Biochemist: The target is the HTH La-type RNA-binding domain of mouse La-related protein 7: RSRVKQVLADIAKQVDFWFGDANLHKDKFLREQIEKSRDGYVDISLLVSFNKMKKLTTDGKLIARALKSSSVVELDLEGTRIRRKKPLGERPKDE

The starting antibody Fv, numbered sequentially along each chain, is: VH: QVQLQESGPGLVKPSQTLSLTCSFSGFSLKESLNGVGWIRQPSGKGLEWLAHIYWDDDKDYNPSLKSRLTISKDTSKNQVSLKITSVTAADTAVYFCAHDNENFGEFSYWGQGTLVTVSS VL: DIQMTQSTSSLSASVGDRVTITCRASQSISKSLNWYQQKPGKAVKLLIYYASNLQSGVPSRFSGSGSGTDYTLTISSLQQEDFATYFCQQTYTTSLTFGQGTKLEIK

This is the structural model for those sequences.
């Protein structure tokens, strides 16, 4: 009951942090996965591979449920992929 | 440039506690996603992960060794410590520390390793 | 624990060869697999993360592929500096495990 509500809140907080601008500035791996995607979506199964997510849940459906109300990310139609609601901004080129 | 250096006692007697220190530069445990892990390699054998610790003090231990392991950090000194209690000859190995990226890139930079021999 | 098996412990090849090293997990690990290179007297080097992503500074002749339980590291044209021992490692669980290693030797 309240424990499930807390787990959902913790999942949402963690994913919102990961997909926020500040984290994506330093999180090379996640930034690369987003940039490799044609439409900015990444699989929720990718998030299950992150250390802090493994400690919260391995259930992708629970992750999807937690993110339905997120202001940072949105789910695809199948509820198996997520992307930022705000497009990733253009970066300065190297050289 | 990320650099890590292990230090340890070289020789430890059976039943004693082995203490290892990893000193690093080029990153800080004040910053998110950074962590340090410990891996060991007995002579002529494969790699065995022992433990890791992250910037927010989140920790994981190899479950087969968990009762004997303690990992801790001193963020201001850029140091991570590992203690292994009740050592035996099976704990003789080269011990490595490595920069651990919390979101994949596990063990992205390694130290050169330090040999610890458990002998009476 | 998830067991990682590198069925070939030693492999001989010549400079210029295409080399493939295999790694099998005891269960599906959803591409949560890294490859490392170890040479005597040098620090261990991360080559590939998340099955197919090339670590910064690693030559493009290295590539990784696979899914489920079966993964490969490929060196498209072997160079003299590539003779080393190669380890796979799963990160699917919090109990991290390595394969036993494959030593790549000059023919």
């Amino acid at each position: 009951r309240s424990r499930v509500k807390q787990v959902l809140a913790d999942i949402a907080k963690q994913v919102d942090f990961w997909f926020g601008d500040a984290n994506l500035h330093k999180d090379k791996f996640l930034r690369e996965q987003i940039e490799k995607s044609r439409d900015g979506y990444v699989d929720i199964s990718l998030l299950v591979s992150f250390n802090k997510m493994k400690k919260l849940t391995t259930d992708g459906k629970l992750i999807a449920r937690a993110l339905k109300s997120s202001s940072v990310v949105e789910l695809d139609l199948e509820g198996t992929r997520i992307r930022r609601k705000k497009p990733l901004g253009e970066r300065p080129k190297d050289e | 440039q990320v650099q890590l250096q292990e230090s340890g006692p070289g020789l430890v007697k059976p039943s004693q506690t082995l203490s290892l220190t990893c000193s690093f530069s080029g990153f800080s445990l004040k910053e998110s996603l950074n962590g340090v892990g410990w891996i060991r390699q007995p002579s002529g054998k494969g790699l065995e992960w022992l433990a890791h610790i992250y910037w927010d003090d989140d920790k994981d231990y190899n479950p087969s060794l968990k009762s004997r392991l303690t990992i801790s950090k001193d963020t201001s000194k850029n140091q991570v410590s590992l203690k292994i209690t009740s050592v035996t000859a099976a704990d003789t190995a080269v011990y490595f520390c490595a920069h651990d990226n919390e979101n994949f890139g596990e063990f992205s930079y390694w130290g050169q390793g330090t040999l610890v021999t458990v002998s009476s | 624990d998830i067991q990682m098996t590198q069925s070939t412990s030693s492999l001989s090849a010549s400079v210029g060869d295409r080399v493939t090293i295999t790694c099998r997990a005891s269960q599906s690990i959803s591409k949560s697999l890294n490859w490392y290179q170890q040479k005597p007297g040098k620090a261990v080097k991360l080559l590939i993360y998340y099955a197919s992503n090339l670590q910064s500074g690693v030559p493009s002749r290295f590539s990784g592929s696979g899914s489920g339980t079966d993964y490969t590291l490929t060196i498209s044209s072997l160079q003299q500096e590539d003779f080393a021992t190669y380890f796979c490692q799963q990160t699917y669980t919090t109990s991290l495990t390595f394969g036993q290693g494959t030593k790549l030797e000059i023919k």

Structural biologist: All structures and outcomes here are computed predictions, and none has been confirmed by experiment.

Biochemist: What does VH Y54→L do in the first trial?

Structural biologist: The modelled interface deteriorates sharply. The CDR-H2 tyrosine rests against target N51, whereas the leucine variant cannot be placed reliably. A flat ring may matter here, but there are no new contacts to judge by. The starting design remains the template.

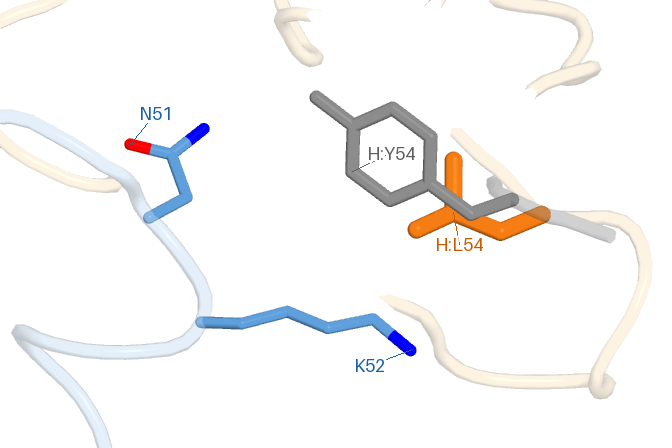
VH Y54→L, with the old side chain in gray, the new one in orange, and target N51 and K52 in blue. These views use one predicted model apiece and draw its polar contacts as dashes; the text goes by what most predictions agree on, which may be fewer bonds.

Biochemist: How about VH F104→L with VL T94→L?

Structural biologist: Together they are predicted to stabilize the complex greatly, and this becomes the template. In CDR-H3, leucine keeps phenylalanine's hydrophobic contacts with target F29 and F50 but leaves S49. In CDR-L3, position 94 shifts from target K54 to K55, perhaps suiting that lysine's hydrocarbon stem. VH S32 also meets target F17, and hydrogen bonds rearrange elsewhere. Neither mutation can take the credit alone.

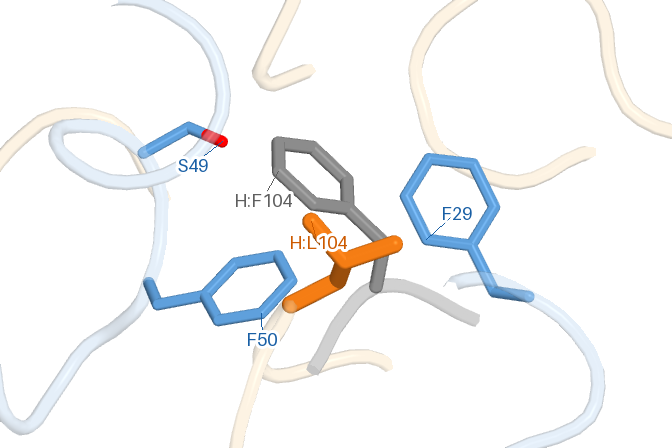
VH F104→L beside target F29, S49 and F50.

Biochemist: What happens with VL Y92→Q and VL L94→D?

Structural biologist: This CDR-L3 pair is predicted to destabilize the complex and is dropped. Position 92 keeps its backbone hydrogen bond to target K54. Aspartate 94 loses leucine's contact with target K55 and finds no lasting partner, so an acid near lysines does not guarantee a salt bridge.

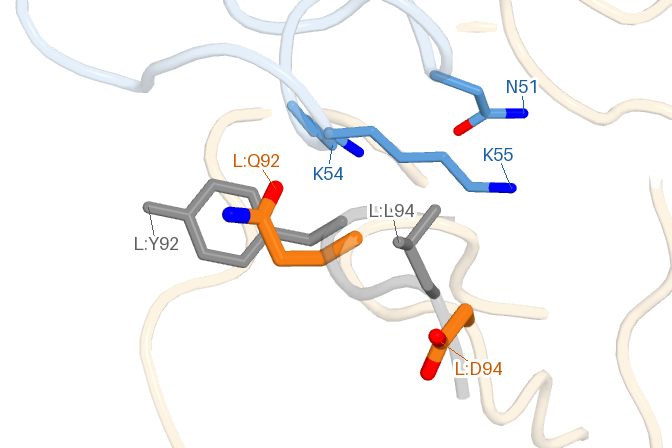
VL Y92→Q and L94→D with target N51, K54 and K55.

Biochemist: And VH N103→M combined with VL L94→D?

Structural biologist: The modelled interface deteriorates severely, so the template stays. In CDR-H3, methionine replaces asparagine's hydrogen bonds to target W18 and D27 with packing alone, while the backbone bond to target N51 survives. VL D94 only grazes target K55. Its presence in both setbacks makes it a suspect, though neither isolates it.

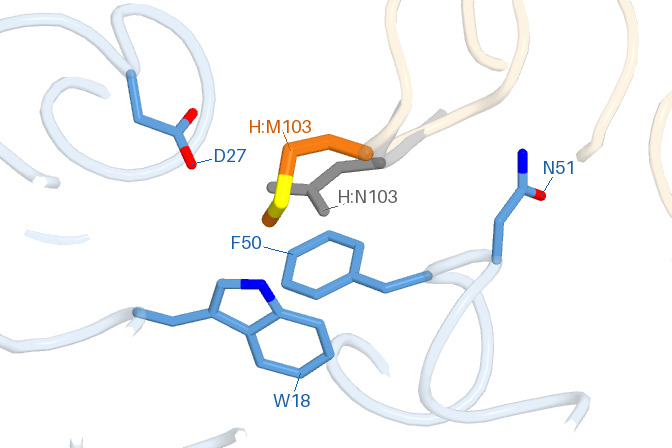
VH N103→M among target W18, D27, F50 and N51.

Biochemist: What about VH D100→V?

Structural biologist: The modelled interface improves slightly, and valine joins the template. Neither residue at this CDR-H3 position touches the target consistently, so the contacts do not explain the gain.

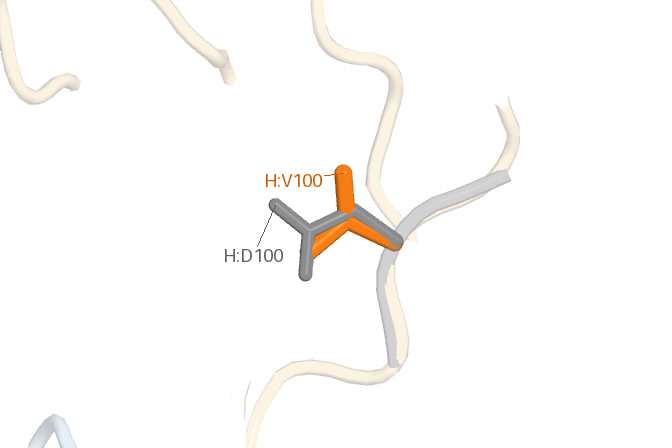
VH D100→V, with no target residue close enough to show.

Biochemist: How does VL S32→N fare?

Structural biologist: Predicted stability is essentially unchanged, and serine stays. This CDR-L1 residue goes from brushing target S49 to hydrogen bonding with it, but VL Y50 loses its own hydrogen bond and packing there. The exchange may simply cancel out.

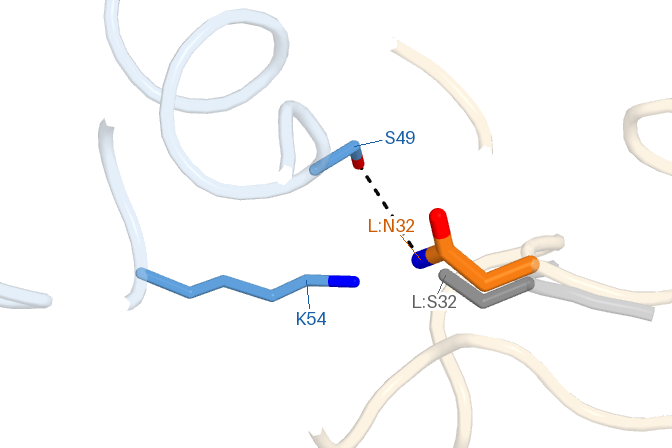
VL S32→N near target S49 and K54.

Biochemist: What comes of VH D58→Y plus VH D60→Q?

Structural biologist: They are predicted to destabilize the complex, so both CDR-H2 aspartates remain. VH D58 forms salt bridges with target K52 and K55, and VH D60 with K55. Tyrosine merely lies against K55, glutamine makes no persistent contact, and VL L94 loses that lysine too. Removing charge complementarity is the likely cost.

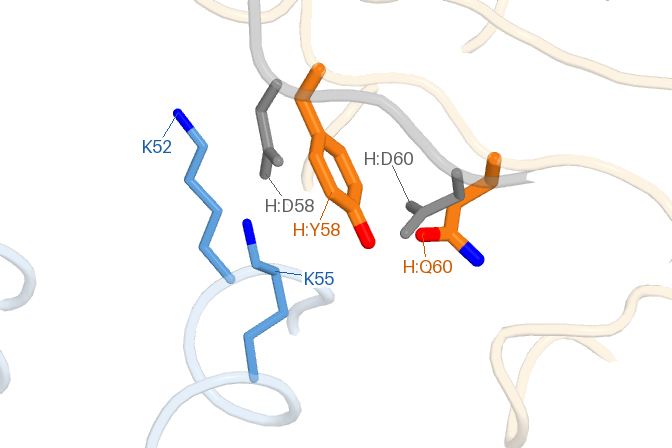
VH D58→Y and D60→Q with target K52 and K55.

Biochemist: And VH E31→I, in CDR-H1?

Structural biologist: The modelled interface is about as good as before. Glutamate skims target K26 while isoleucine settles against it, but that added contact apparently counts for little. The template keeps glutamate.

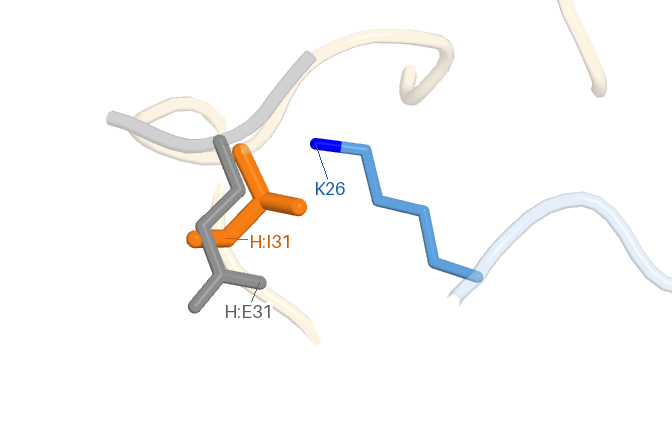
VH E31→I next to target K26.

Biochemist: What does VH E102→D do?

Structural biologist: It is predicted to destabilize the complex and is set aside. The shorter CDR-H3 acid retains its salt bridge and packing with target K52 but loses its backbone hydrogen bond to target N51. Also lost are the hydrogen bonds from VH Y54 to target N51 and VH N103 to target W18, and VH D58's bridge to K52. Despite new packing elsewhere, the polar network seems to need glutamate's reach.

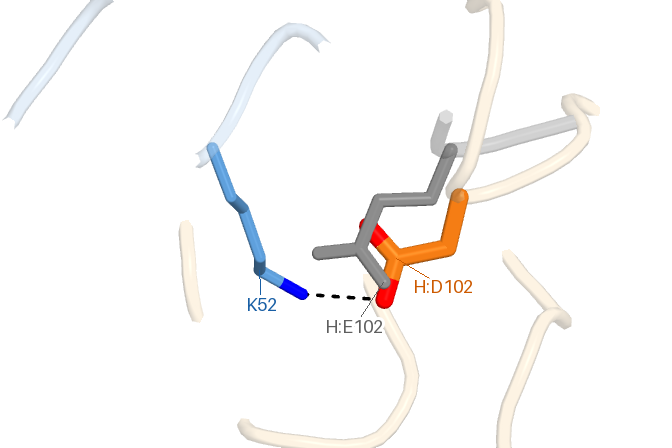
VH E102→D beside target K52.

Biochemist: How about VH Y54→H?

Structural biologist: The modelled interface improves, making this the template. Tyrosine hydrogen bonds to target N51, whereas histidine only lightly touches N51 and K52. VH D60 now bonds to N51 and VH L33 meets target K26, although VH E102 and VL Y50 give up some contacts. Given the leucine result, a compact polar ring may fit best, but the contacts do not settle why.

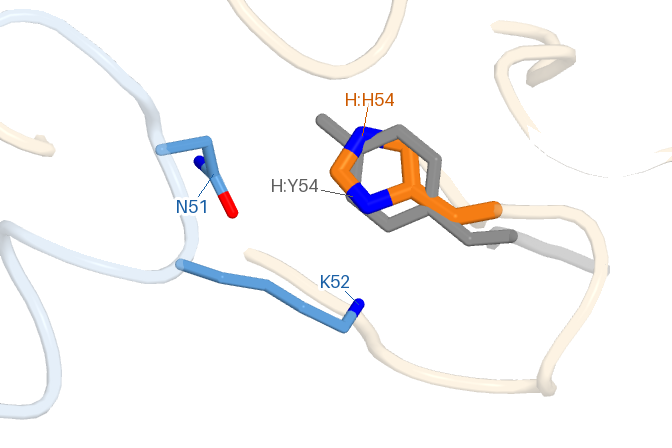
VH Y54→H with target N51 and K52.

Biochemist: What about VH N103→M by itself?

Structural biologist: Predicted stability hardly moves, and asparagine stays. Methionine again trades the hydrogen bonds to target W18 and D27 for packing, keeping the contact with target F50 and the backbone bond to N51. This points toward VL L94→D, or the combination, in the earlier setback, although the template has since changed.

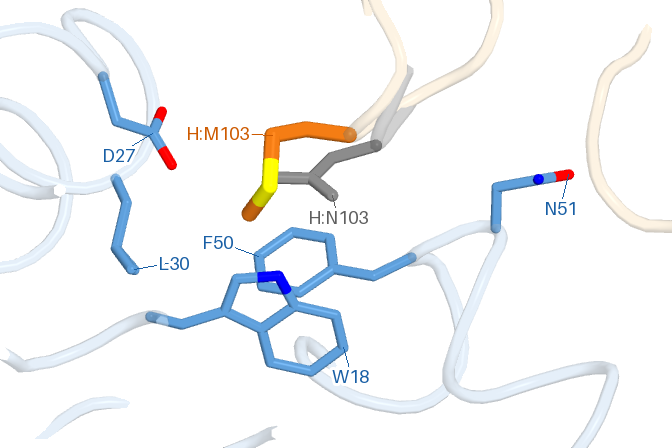
VH N103→M among target W18, D27, L30, F50 and N51.

Biochemist: And VH E31→D with VL T91→R?

Structural biologist: With this pair the modelled interface deteriorates, and neither is kept. Aspartate loses the faint contact with target K26. The CDR-L3 arginine preserves the backbone hydrogen bond to target K54 and adds a bond to target S49's backbone, but puts positive charge near K54. Repulsion may contribute, as may the contacts VH D58 and K59 lose with the target's lysines.

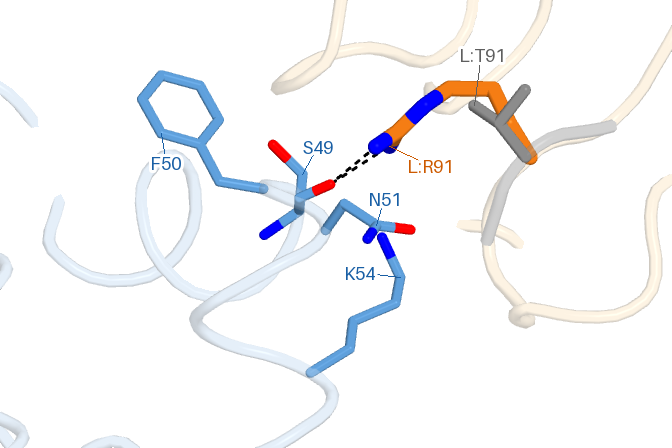
VL T91→R near target S49, F50, N51 and K54.

Biochemist: What follows from VL Y49→M, in the framework?

Structural biologist: The modelled interface holds level, so tyrosine remains. Either side chain lies against target F29, suggesting that a ring is optional here. VL N53 gains hydrogen bonds to target Q33 and K36, while some VH contacts with target K26, K52 and K55 disappear.

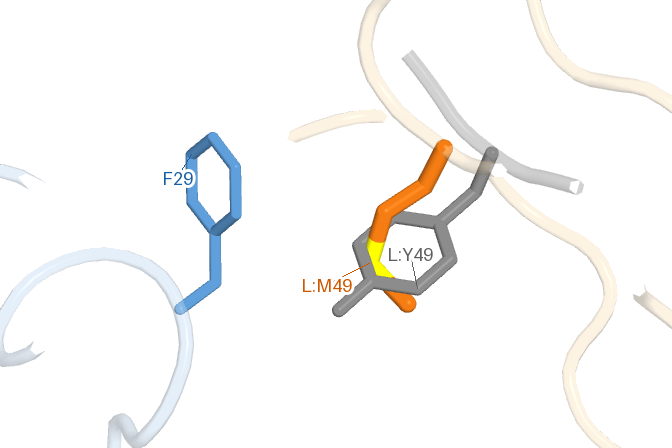
VL Y49→M beside target F29.

Biochemist: How do VH E102→Y and VL Y49→L fare?

Structural biologist: The combination is predicted to destabilize the complex and is not adopted. Tyrosine touches and hydrogen bonds to target K52 but cannot form glutamate's salt bridge, and VH D60 loses its bond to target N51. Leucine still meets target F29. The missing charge is a plausible cause, though the mutations are not separated.

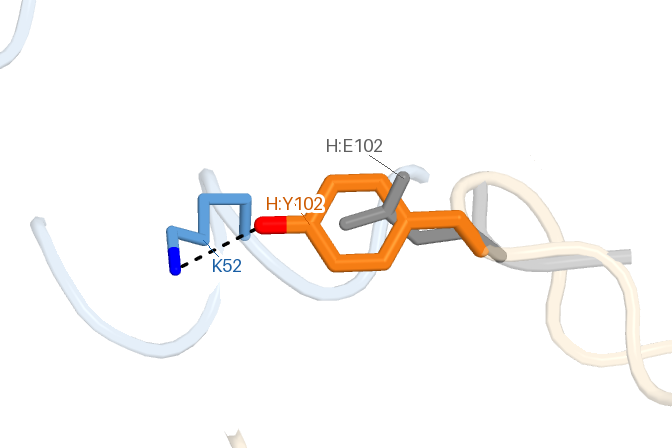
VH E102→Y next to target K52.

Biochemist: Which variant ranks highest overall?

Structural biologist: The template carrying VH Y54→H, D100→V and F104→L with VL T94→L, whose modelled interface improves greatly over the start: VH: QVQLQESGPGLVKPSQTLSLTCSFSGFSLKESLNGVGWIRQPSGKGLEWLAHIHWDDDKDYNPSLKSRLTISKDTSKNQVSLKITSVTAADTAVYFCAHVNENLGEFSYWGQGTLVTVSS VL: DIQMTQSTSSLSASVGDRVTITCRASQSISKSLNWYQQKPGKAVKLLIYYASNLQSGVPSRFSGSGSGTDYTLTISSLQQEDFATYFCQQTYTLSLTFGQGTKLEIK

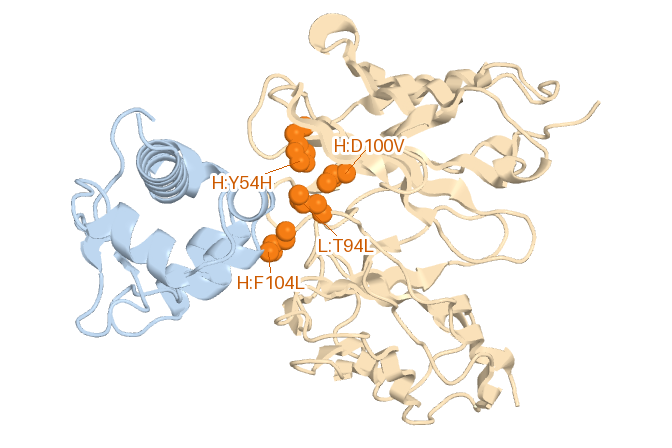
The final complex, with the target in pale blue, the binder in pale orange and side chains differing from the start as orange spheres.

Biochemist: So what does this target want from a binder?

Structural biologist: The predictions favor acids facing target K52 and K55, supplied by VH D56, D58, D60 and E102, with glutamate preferred to aspartate at 102. They also favor hydrophobic cover over target F29, L46 and F50, shared among VH L104, VL Y49 and VL Y50, and leucine at VL 94 against target K54 and K55. The gain from the two leucines is seen only jointly.

Backbone hydrogen bonds join VH N103 to target N51 and VL T91 to target K54. Histidine is favored at VH 54, and valine slightly at VH 100, while methionine is tolerated at VH 103 or VL 49.

The predictions argue against leucine at VH 54 and, from paired mutations only, against removing the acids at VH 58, 60 and 102, or placing aspartate at VL 94 or arginine at VL 91.